# Design review: a minibinder against a Brevibacterium NUDIX domain-containing protein

Target, a NUDIX domain-containing protein from Brevibacterium: MPNGMRIVYEVDESCPFVVAVLGITEAGELRLAREYRYPVGRWIYDLPGGGGEPGESPTEAARREYEEETGLIPLDLAHLHTFSQNPARLAYPCHLFWSSEFTMGRPIVGDAQEDVRVVEMPVNEFDRLVLAGDIIDPPLLIARFIAAAKGLLPPL

Starting minibinder: DDDDDDDDDSDEERKRRKHRRAVDRYVEKMKAFRQGQDARLAELVQSPDFTEEIMAAAWAEDPEETKEVKARLDAELQAEFAEIEAES

In silico complex, binder last:
Amino acid sequence: MPNGMRIVYEVDESCPFVVAVLGITEAGELRLAREYRYPVGRWIYDLPGGGGEPGESPTEAARREYEEETGLIPLDLAHLHTFSQNPARLAYPCHLFWSSEFTMGRPIVGDAQEDVRVVEMPVNEFDRLVLAGDIIDPPLLIARFIAAAKGLLPPL
Amino acid sequence: DDDDDDDDDSDEERKRRKHRRAVDRYVEKMKAFRQGQDARLAELVQSPDFTEEIMAAAWAEDPEETKEVKARLDAELQAEFAEIEAES
Repeated sequence: MPNGMRIVYEVDESCPFVVAVLGITEAGELRLAREYRYPVGRWIYDLPGGGGEPGESPTEAARREYEEETGLIPLDLAHLHTFSQNPARLAYPCHLFWSSEFTMGRPIVGDAQEDVRVVEMPVNEFDRLVLAGDIIDPPLLIARFIAAAKGLLPPL
Repeated sequence: DDDDDDDDDSDEERKRRKHRRAVDRYVEKMKAFRQGQDARLAELVQSPDFTEEIMAAAWAEDPEETKEVKARLDAELQAEFAEIEAES
């Protein structure tokens, strides 16, 4: 500021980016995560994912985070979309991925198993939850929308 | 808590890198295998002996071949994971 006045904005710079993966099973069901979120004080449905590490590509991070939370390694990761969840406060983008082929990874261990639960859900059941207002996670809503727009899933 | 875990963090970081490399190798092997299947189908379509029966047989065989190769690569990957976890 030229007059010595300073404006400080609090910006979250804890990671270079975040990733999330919309996985679909051989049976055509969405593989979701159910996580407790302290800011909203309840369990929500979201996507397996998390923050990237320094030097890690978004694809590497997506594969790592998915394995850590589900015990599965996605083989055919494809980029769906990149967006900002909150551009006023978050400096990092969110990279969304799609995967439909998996292999067994390392078992889920310790406290991660207690904090994250994998849920496999038919697409039509998920869509009913969306319309009822029960899905509040922006990456999950956007991934569903983009997957439909790309013909990977039926329209809502 | 004490700082007794600092050396353990280094071992865990090394195991994470080995795990990541093993996963990367597996993914590249599956990708190369799939590319080989695609190339073989492309050659079949160009063959003077091509028939719809030959294409249908190859189409039916590719999923079974993929299951066999994936099962072998999965087993190799799990063996690598076990070796990495056993290191100390």

All structures and binding outcomes described here were computed, and none was measured.

## 1. R16W, F81W, E85D

Under R16W, F81W and E85D, predicted affinity went down relative to the starting design, the first incumbent. Binder Arg16 and Glu85 had formed salt bridges with target Glu53 and Arg106, respectively, while binder Phe81 lay against target Ile73 and Gly105. Removing one charge and shortening another side chain may have cost both bridges, but the variant could not be placed reliably.

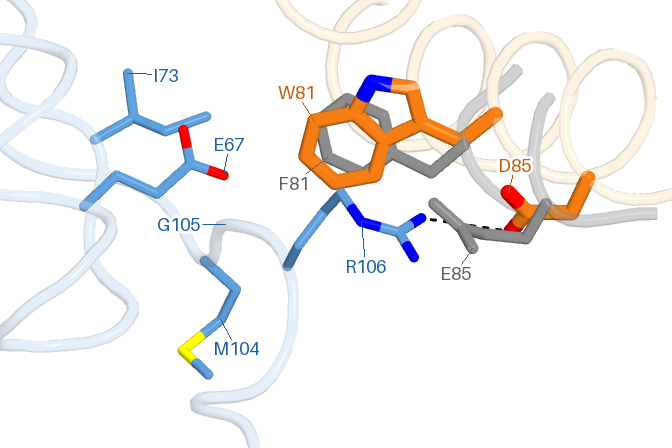
F81W and E85D near target Ile73, Gly105 and Arg106, with old side chains gray, new ones orange and target residues blue. The close-ups each come from a single predicted structure, whose polar contacts are dashed; the text follows the consensus of the predictions, so the two can differ.

## 2. V23W, Y26W, Q78T

After V23W, Y26W and Q78T, the binder showed a loss in predicted affinity against the incumbent. Binder Val23 had touched target Arg63 and Ile73, binder Tyr26 had covered target Leu75 and Thr103, and binder Gln78 had hydrogen-bonded to the target's Met104 backbone. No dependable complex emerged. The tryptophans may have been too bulky, or threonine too short.

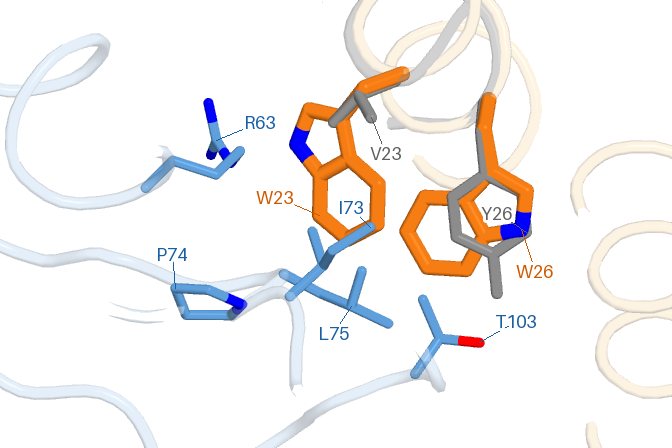
V23W and Y26W, overlaid on the incumbent's pose, near target Arg63, Ile73, Leu75 and Thr103.

## 3. M30F, M55L, K67R

Modelling M30F, M55L and K67R suggested far better binding, and this variant became the incumbent. Binder Met30 had made no lasting contact, whereas Phe30 rested against target Leu75 and Glu101. Binder positions 55 and 67 had no consistent partner, and Phe81 lost target Ile73. A rigid ring covering nonpolar surface was a plausible cause of the gain, though M30F was not tested alone.

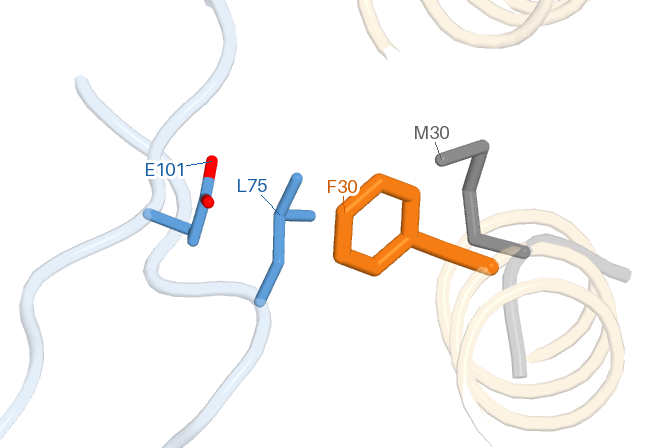
M30F beside target Leu75 and Glu101.

## 4. H19Y, E68V, K70V

Carrying H19Y, E68V and K70V, the binder formed a much weaker predicted interaction than the incumbent. Binder His19 had hydrogen-bonded to target Glu67 and Arg106. Binder Lys70 had paired with target Glu101 and bonded to the Phe102 backbone, neither of which a valine side chain can do. Binder Glu68 had no steady partner, and the new contacts were uncertain.

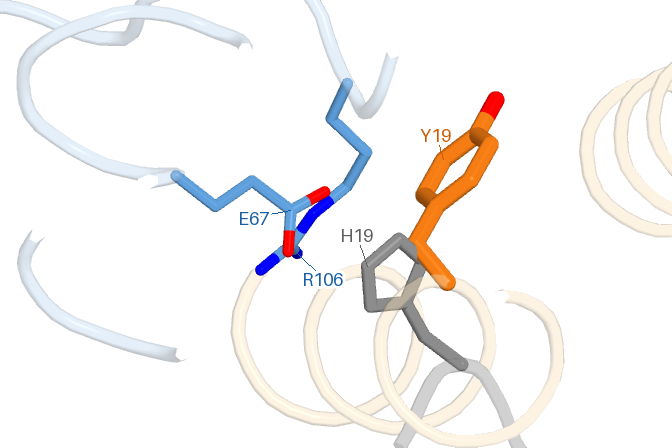
H19Y, overlaid on the incumbent's pose, near target Glu67 and Arg106.

## 5. H19E, K70L, F81L

With H19E, K70L and F81L present, the binder's modelled hold loosened greatly. No trustworthy placement was found. Leucine at binder position 70 could not keep the salt bridge to target Glu101, and the new glutamate may have repelled target Glu67. F81L also removed the ring that had rested on target Gly105.

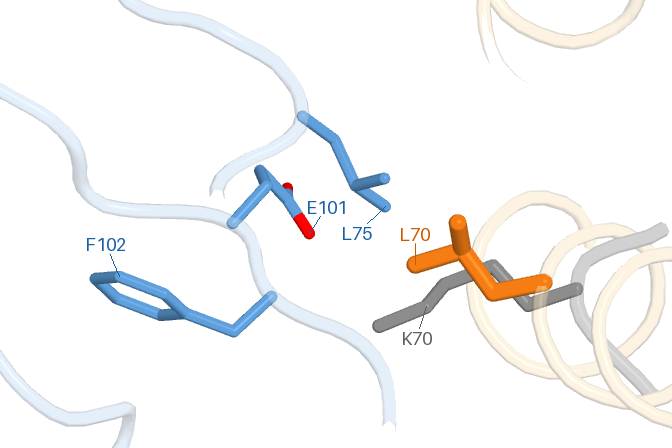
K70L, superposed on the incumbent's pose, near target Leu75, Glu101 and Phe102.

## 6. H19Q, D74Y, Q78I

For H19Q, D74Y and Q78I, the model expected binding to fall sharply. All three original binder residues had made hydrogen bonds: His19 to target Glu67 and Arg106, Asp74 to target Thr103, and Gln78 to the target's Met104 backbone. The variant's position was unresolved, but disturbing these polar contacts together was probably costly.

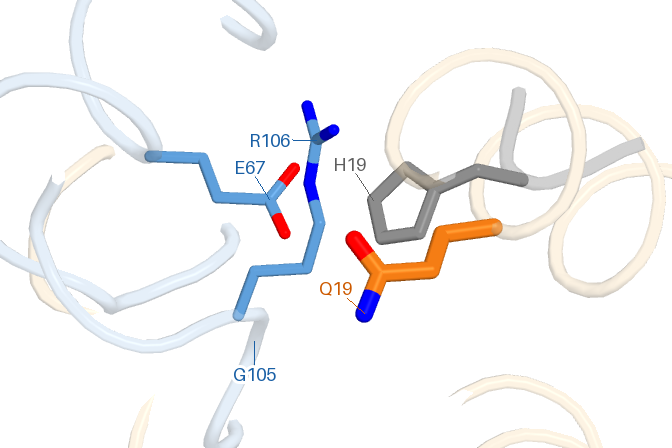
H19Q, overlaid on the incumbent's pose, near target Glu67, Gly105 and Arg106.

## 7. V23I, P63R, K70V

Under V23I, P63R and K70V, predicted affinity dropped steeply. Binder Val23 had sat against target Arg63 and Ile73, while binder Pro63 had no regular contact. The new contacts could not be established. As in variants 4 and 5, the binder lost the lysine facing target Glu101, which made that loss a common suspect.

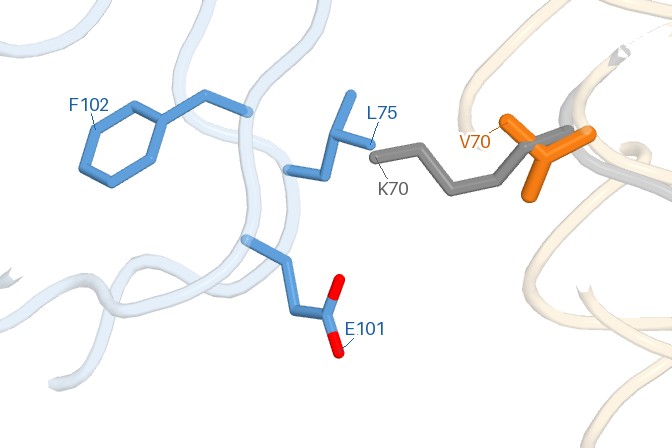
K70V, superposed on the incumbent's pose, near target Leu75, Glu101 and Phe102.

## 8. H19Y, P63R, E80S

After H19Y, P63R and E80S, the binder gained predicted affinity and replaced the incumbent. Binder Tyr19 gave up histidine's hydrogen bonds but still leaned on target Arg106, and the binder's new Arg63 formed a salt bridge with target Glu26. Binder position 80 stayed uninvolved. Elsewhere, binder Arg16 no longer sat near the like charge of target Arg64, and binder Val23 lost contact with target Arg63.

H19Y and P63R had each appeared in a losing variant alongside K70V, so this result strengthened the case against K70V.

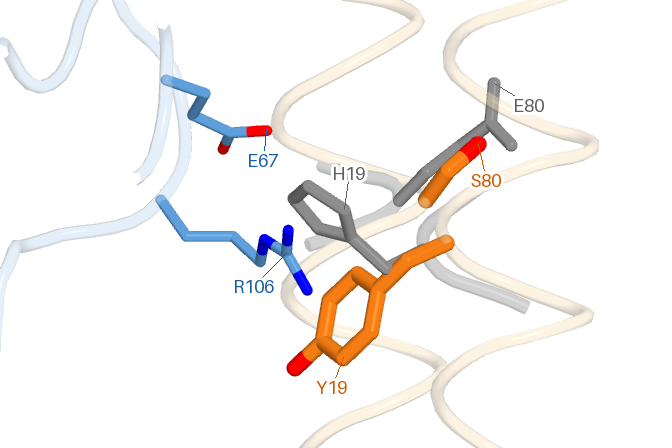
H19Y and E80S, shown with target Glu67 and Arg106.

## 9. R34I, R63K, K70R

Modelling R34I, R63K and K70R suggested far poorer binding. Binder Arg34 had bridged to target Asp76 and Glu101, and binder Arg63 to target Glu26. Binder Lys70 had touched target Leu75 besides making its polar contacts. No reliable complex resulted. Only R34I removed a charge facing the acidic patch, although the other changes altered reach and shape and could also have mattered.

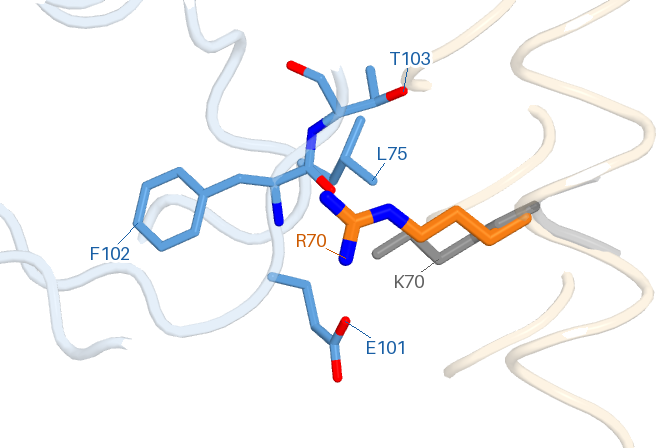
K70R, overlaid on the incumbent's pose, near target Leu75, Glu101 and Phe102.

## 10. V27I, R34T, D74F

Carrying V27I, R34T and D74F, the binder was predicted to interact far more weakly than the incumbent. Binder Val27 had lain against target Arg63. With no firm placement, the likelier costs were the binder's Arg34 salt bridges and its Asp74 hydrogen bond to target Thr103, which the replacements could not reproduce.

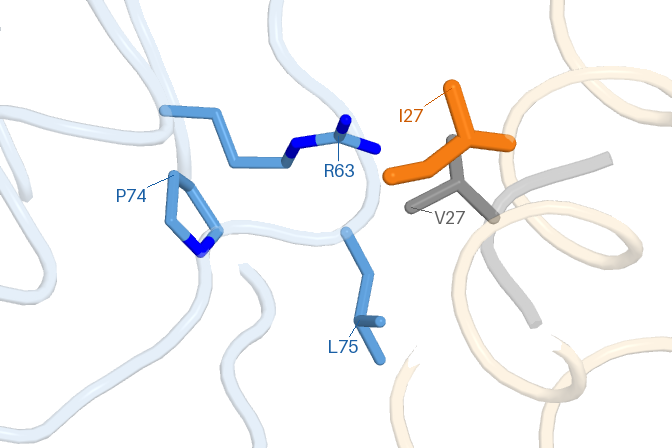
V27I near target Arg63, Pro74 and Leu75.

## 11. Y19E, V27F, K70D

With Y19E, V27F and K70D present, the computed hold on the target loosened markedly. Binder Tyr19 and Val27 had rested on target Arg106 and Arg63, respectively. The variant's geometry was uncertain, but K70D reversed the charge facing target Glu101, plausibly turning attraction into repulsion.

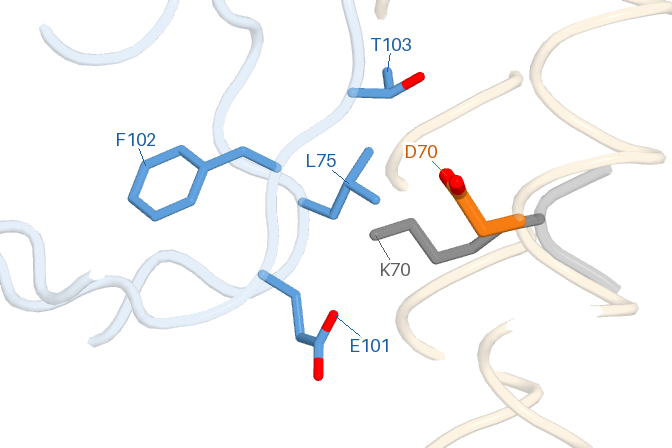
K70D, superposed on the incumbent's pose, near target Leu75, Glu101 and Phe102.

## 12. D24N, Y26D, F81L

For D24N, Y26D and F81L, the model expected a large fall in binding. D24N removed a negative charge near target Glu60, but any benefit was outweighed. Y26D put a charge where the binder had met nonpolar target Leu75, and F81L took the ring off target Gly105 and Arg106. Either could have hurt, and no dependable structure distinguished them.

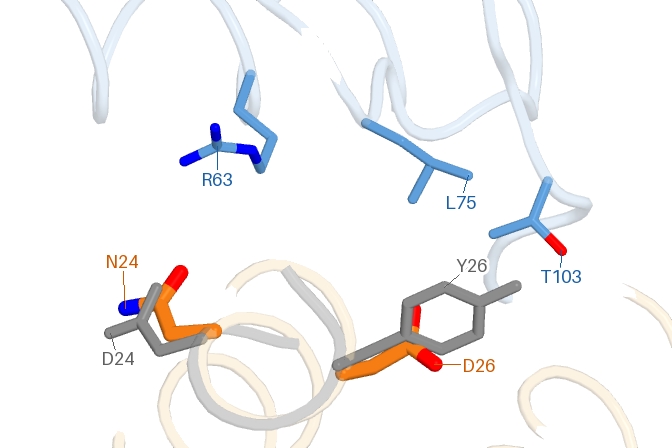
Y26D and D24N, overlaid on the incumbent's pose, near target Arg63, Leu75 and Thr103.

## 13. D24E, Y26F, V27I

Under D24E, Y26F and V27I, predicted affinity went down. Binder Glu24 remained near the like charge of target Glu60, and binder Phe26 kept tyrosine's packing. Binder Ile27 reached target Leu75 as well as Arg63, while binder Gln78 added a hydrogen bond to the target's Gly105 backbone. These contacts did not explain the loss.

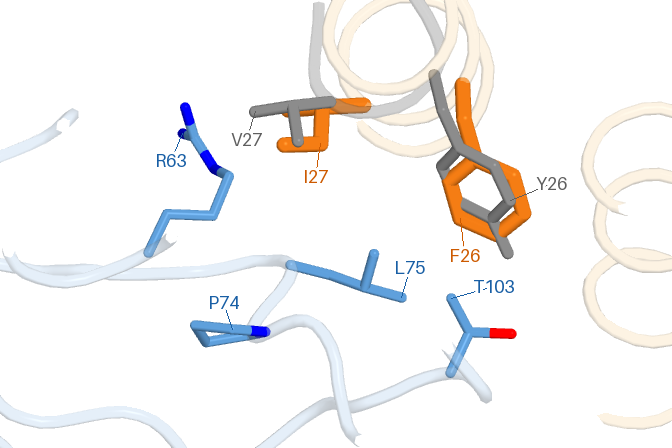
V27I and Y26F beside target Arg63, Leu75 and Thr103.

## 14. Y26V, A32V, E43A

After Y26V, A32V and E43A, the binder showed a gain in predicted affinity and became the incumbent. Binder Val26 only grazed target Leu75, and binder positions 32 and 43 remained without steady partners. However, binder Asp74 now packed against target Met104 and bonded to its backbone, and binder Gln78 bonded to the target's Gly105 backbone. Binder Lys70 lost its bond to target Phe102.

A small nonpolar residue at binder position 26 may have let the second helix settle against the target, though the accompanying changes could have contributed.

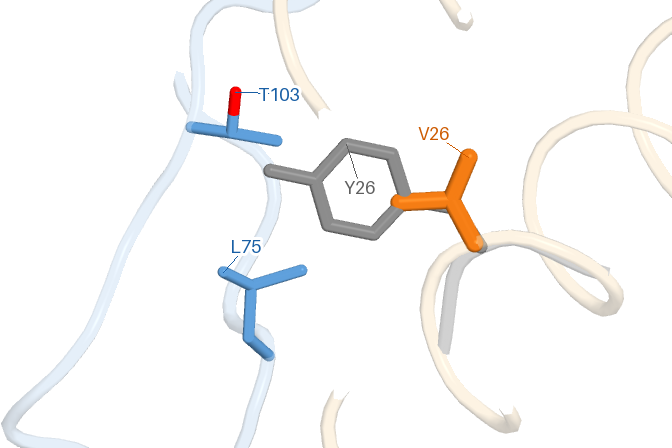
Y26V beside target Leu75 and Thr103.

## 15. K18R, E68V, K70I

Modelling K18R, E68V and K70I suggested much poorer binding. Of the original binder residues, only Lys70 had engaged the target, at Leu75 and Glu101. The variant could not be positioned with confidence. Isoleucine offered nonpolar surface without a charge, again implicating the lost salt bridge.

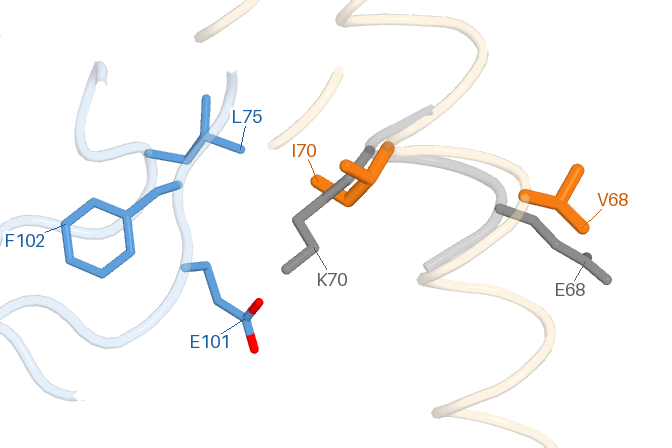
K70I and E68V, overlaid on the incumbent's pose, with target Leu75, Glu101 and Phe102.

## 16. R16N, Y19E, F30N

Carrying R16N, Y19E and F30N, the binder formed a far weaker modelled interaction than the incumbent. Binder Asn16 lost the bridge to target Glu53, while binder Glu19 gained one to target Arg106. Binder Asn30 still touched target Leu75 and hydrogen-bonded to target Glu101, against which binder Arg34 now packed. Binder Val27 and Lys70 came off target Arg63 and Leu75, respectively. The new contacts apparently could not repay the lost ring, packing and bridge.

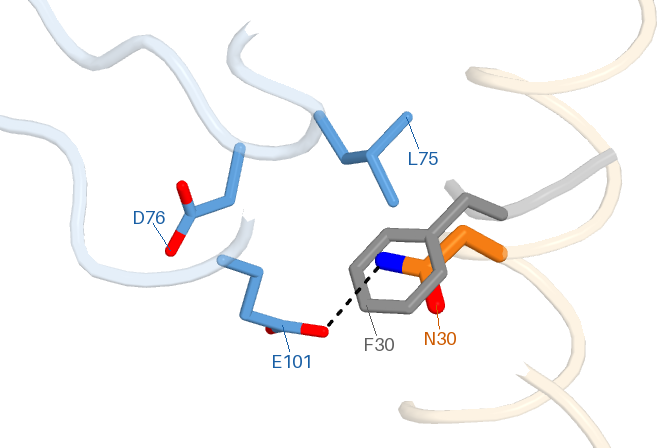
F30N beside target Leu75, Asp76 and Glu101.

## 17. F30W, R67F, F81D

With F30W, R67F and F81D present, the binder's predicted hold loosened severely. In the incumbent, binder Arg67 had packed against target Glu26 and formed a salt bridge that phenylalanine could not keep. Tryptophan may have crowded target Leu75, and aspartate lacked the ring that had covered target Gly105 and Arg106. No reliable structure separated these explanations.

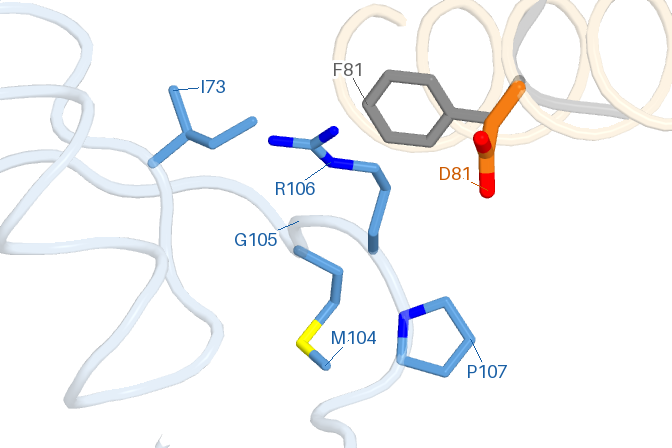
F81D, superposed on the incumbent's pose, near target Ile73, Gly105 and Arg106.

## The resulting design

Variant 14 was the best overall, with a confidently modelled interface and far better predicted binding than the start. It carried H19Y, Y26V, M30F, A32V, E43A, M55L, P63R, K67R and E80S.

Final sequence: DDDDDDDDDSDEERKRRKYRRAVDRVVEKFKVFRQGQDARLAALVQSPDFTEEILAAAWAEDREETREVKARLDAELQASFAEIEAES

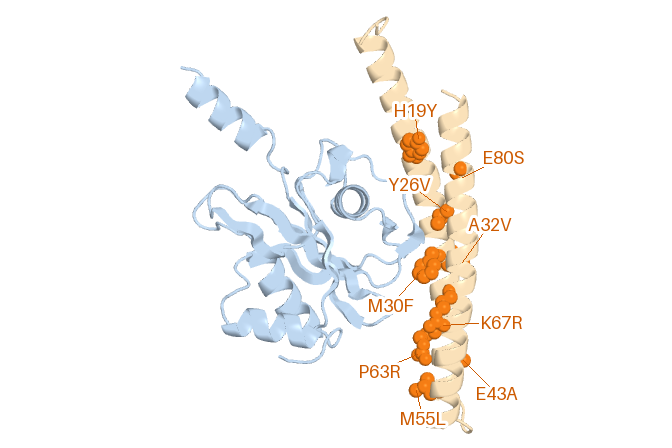
The final complex, with the target pale blue, the binder pale orange and side chains that differ from the start as orange spheres.

## What the target wants from a binder

Changes always came in groups, so preferences at single positions remained inferences. Around target Leu75 and Glu101, the predictions favored a phenyl ring at binder position 30, supported by the positive charges of binder Arg34 and Lys70. Along target Thr103 to Gly105, they favored hydrogen-bonding side chains, binder Asp74 and Gln78, with aromatic binder Tyr19 and Phe81 against target Arg106.

Valine suited binder positions 23 and 27, facing target Ile73 and Arg63, as well as binder position 26. Arginines complemented target Glu53, from binder position 16, and target Glu26, first from binder position 63 and finally from 67.

The predictions argued most consistently against replacing binder Lys70, as every variant that did so fared far worse, even with arginine. They also disfavored variants that put large rings at binder positions 23, 27 or 74, removed the charge at 16 or 34, or replaced binder Phe30, Gln78 or Phe81.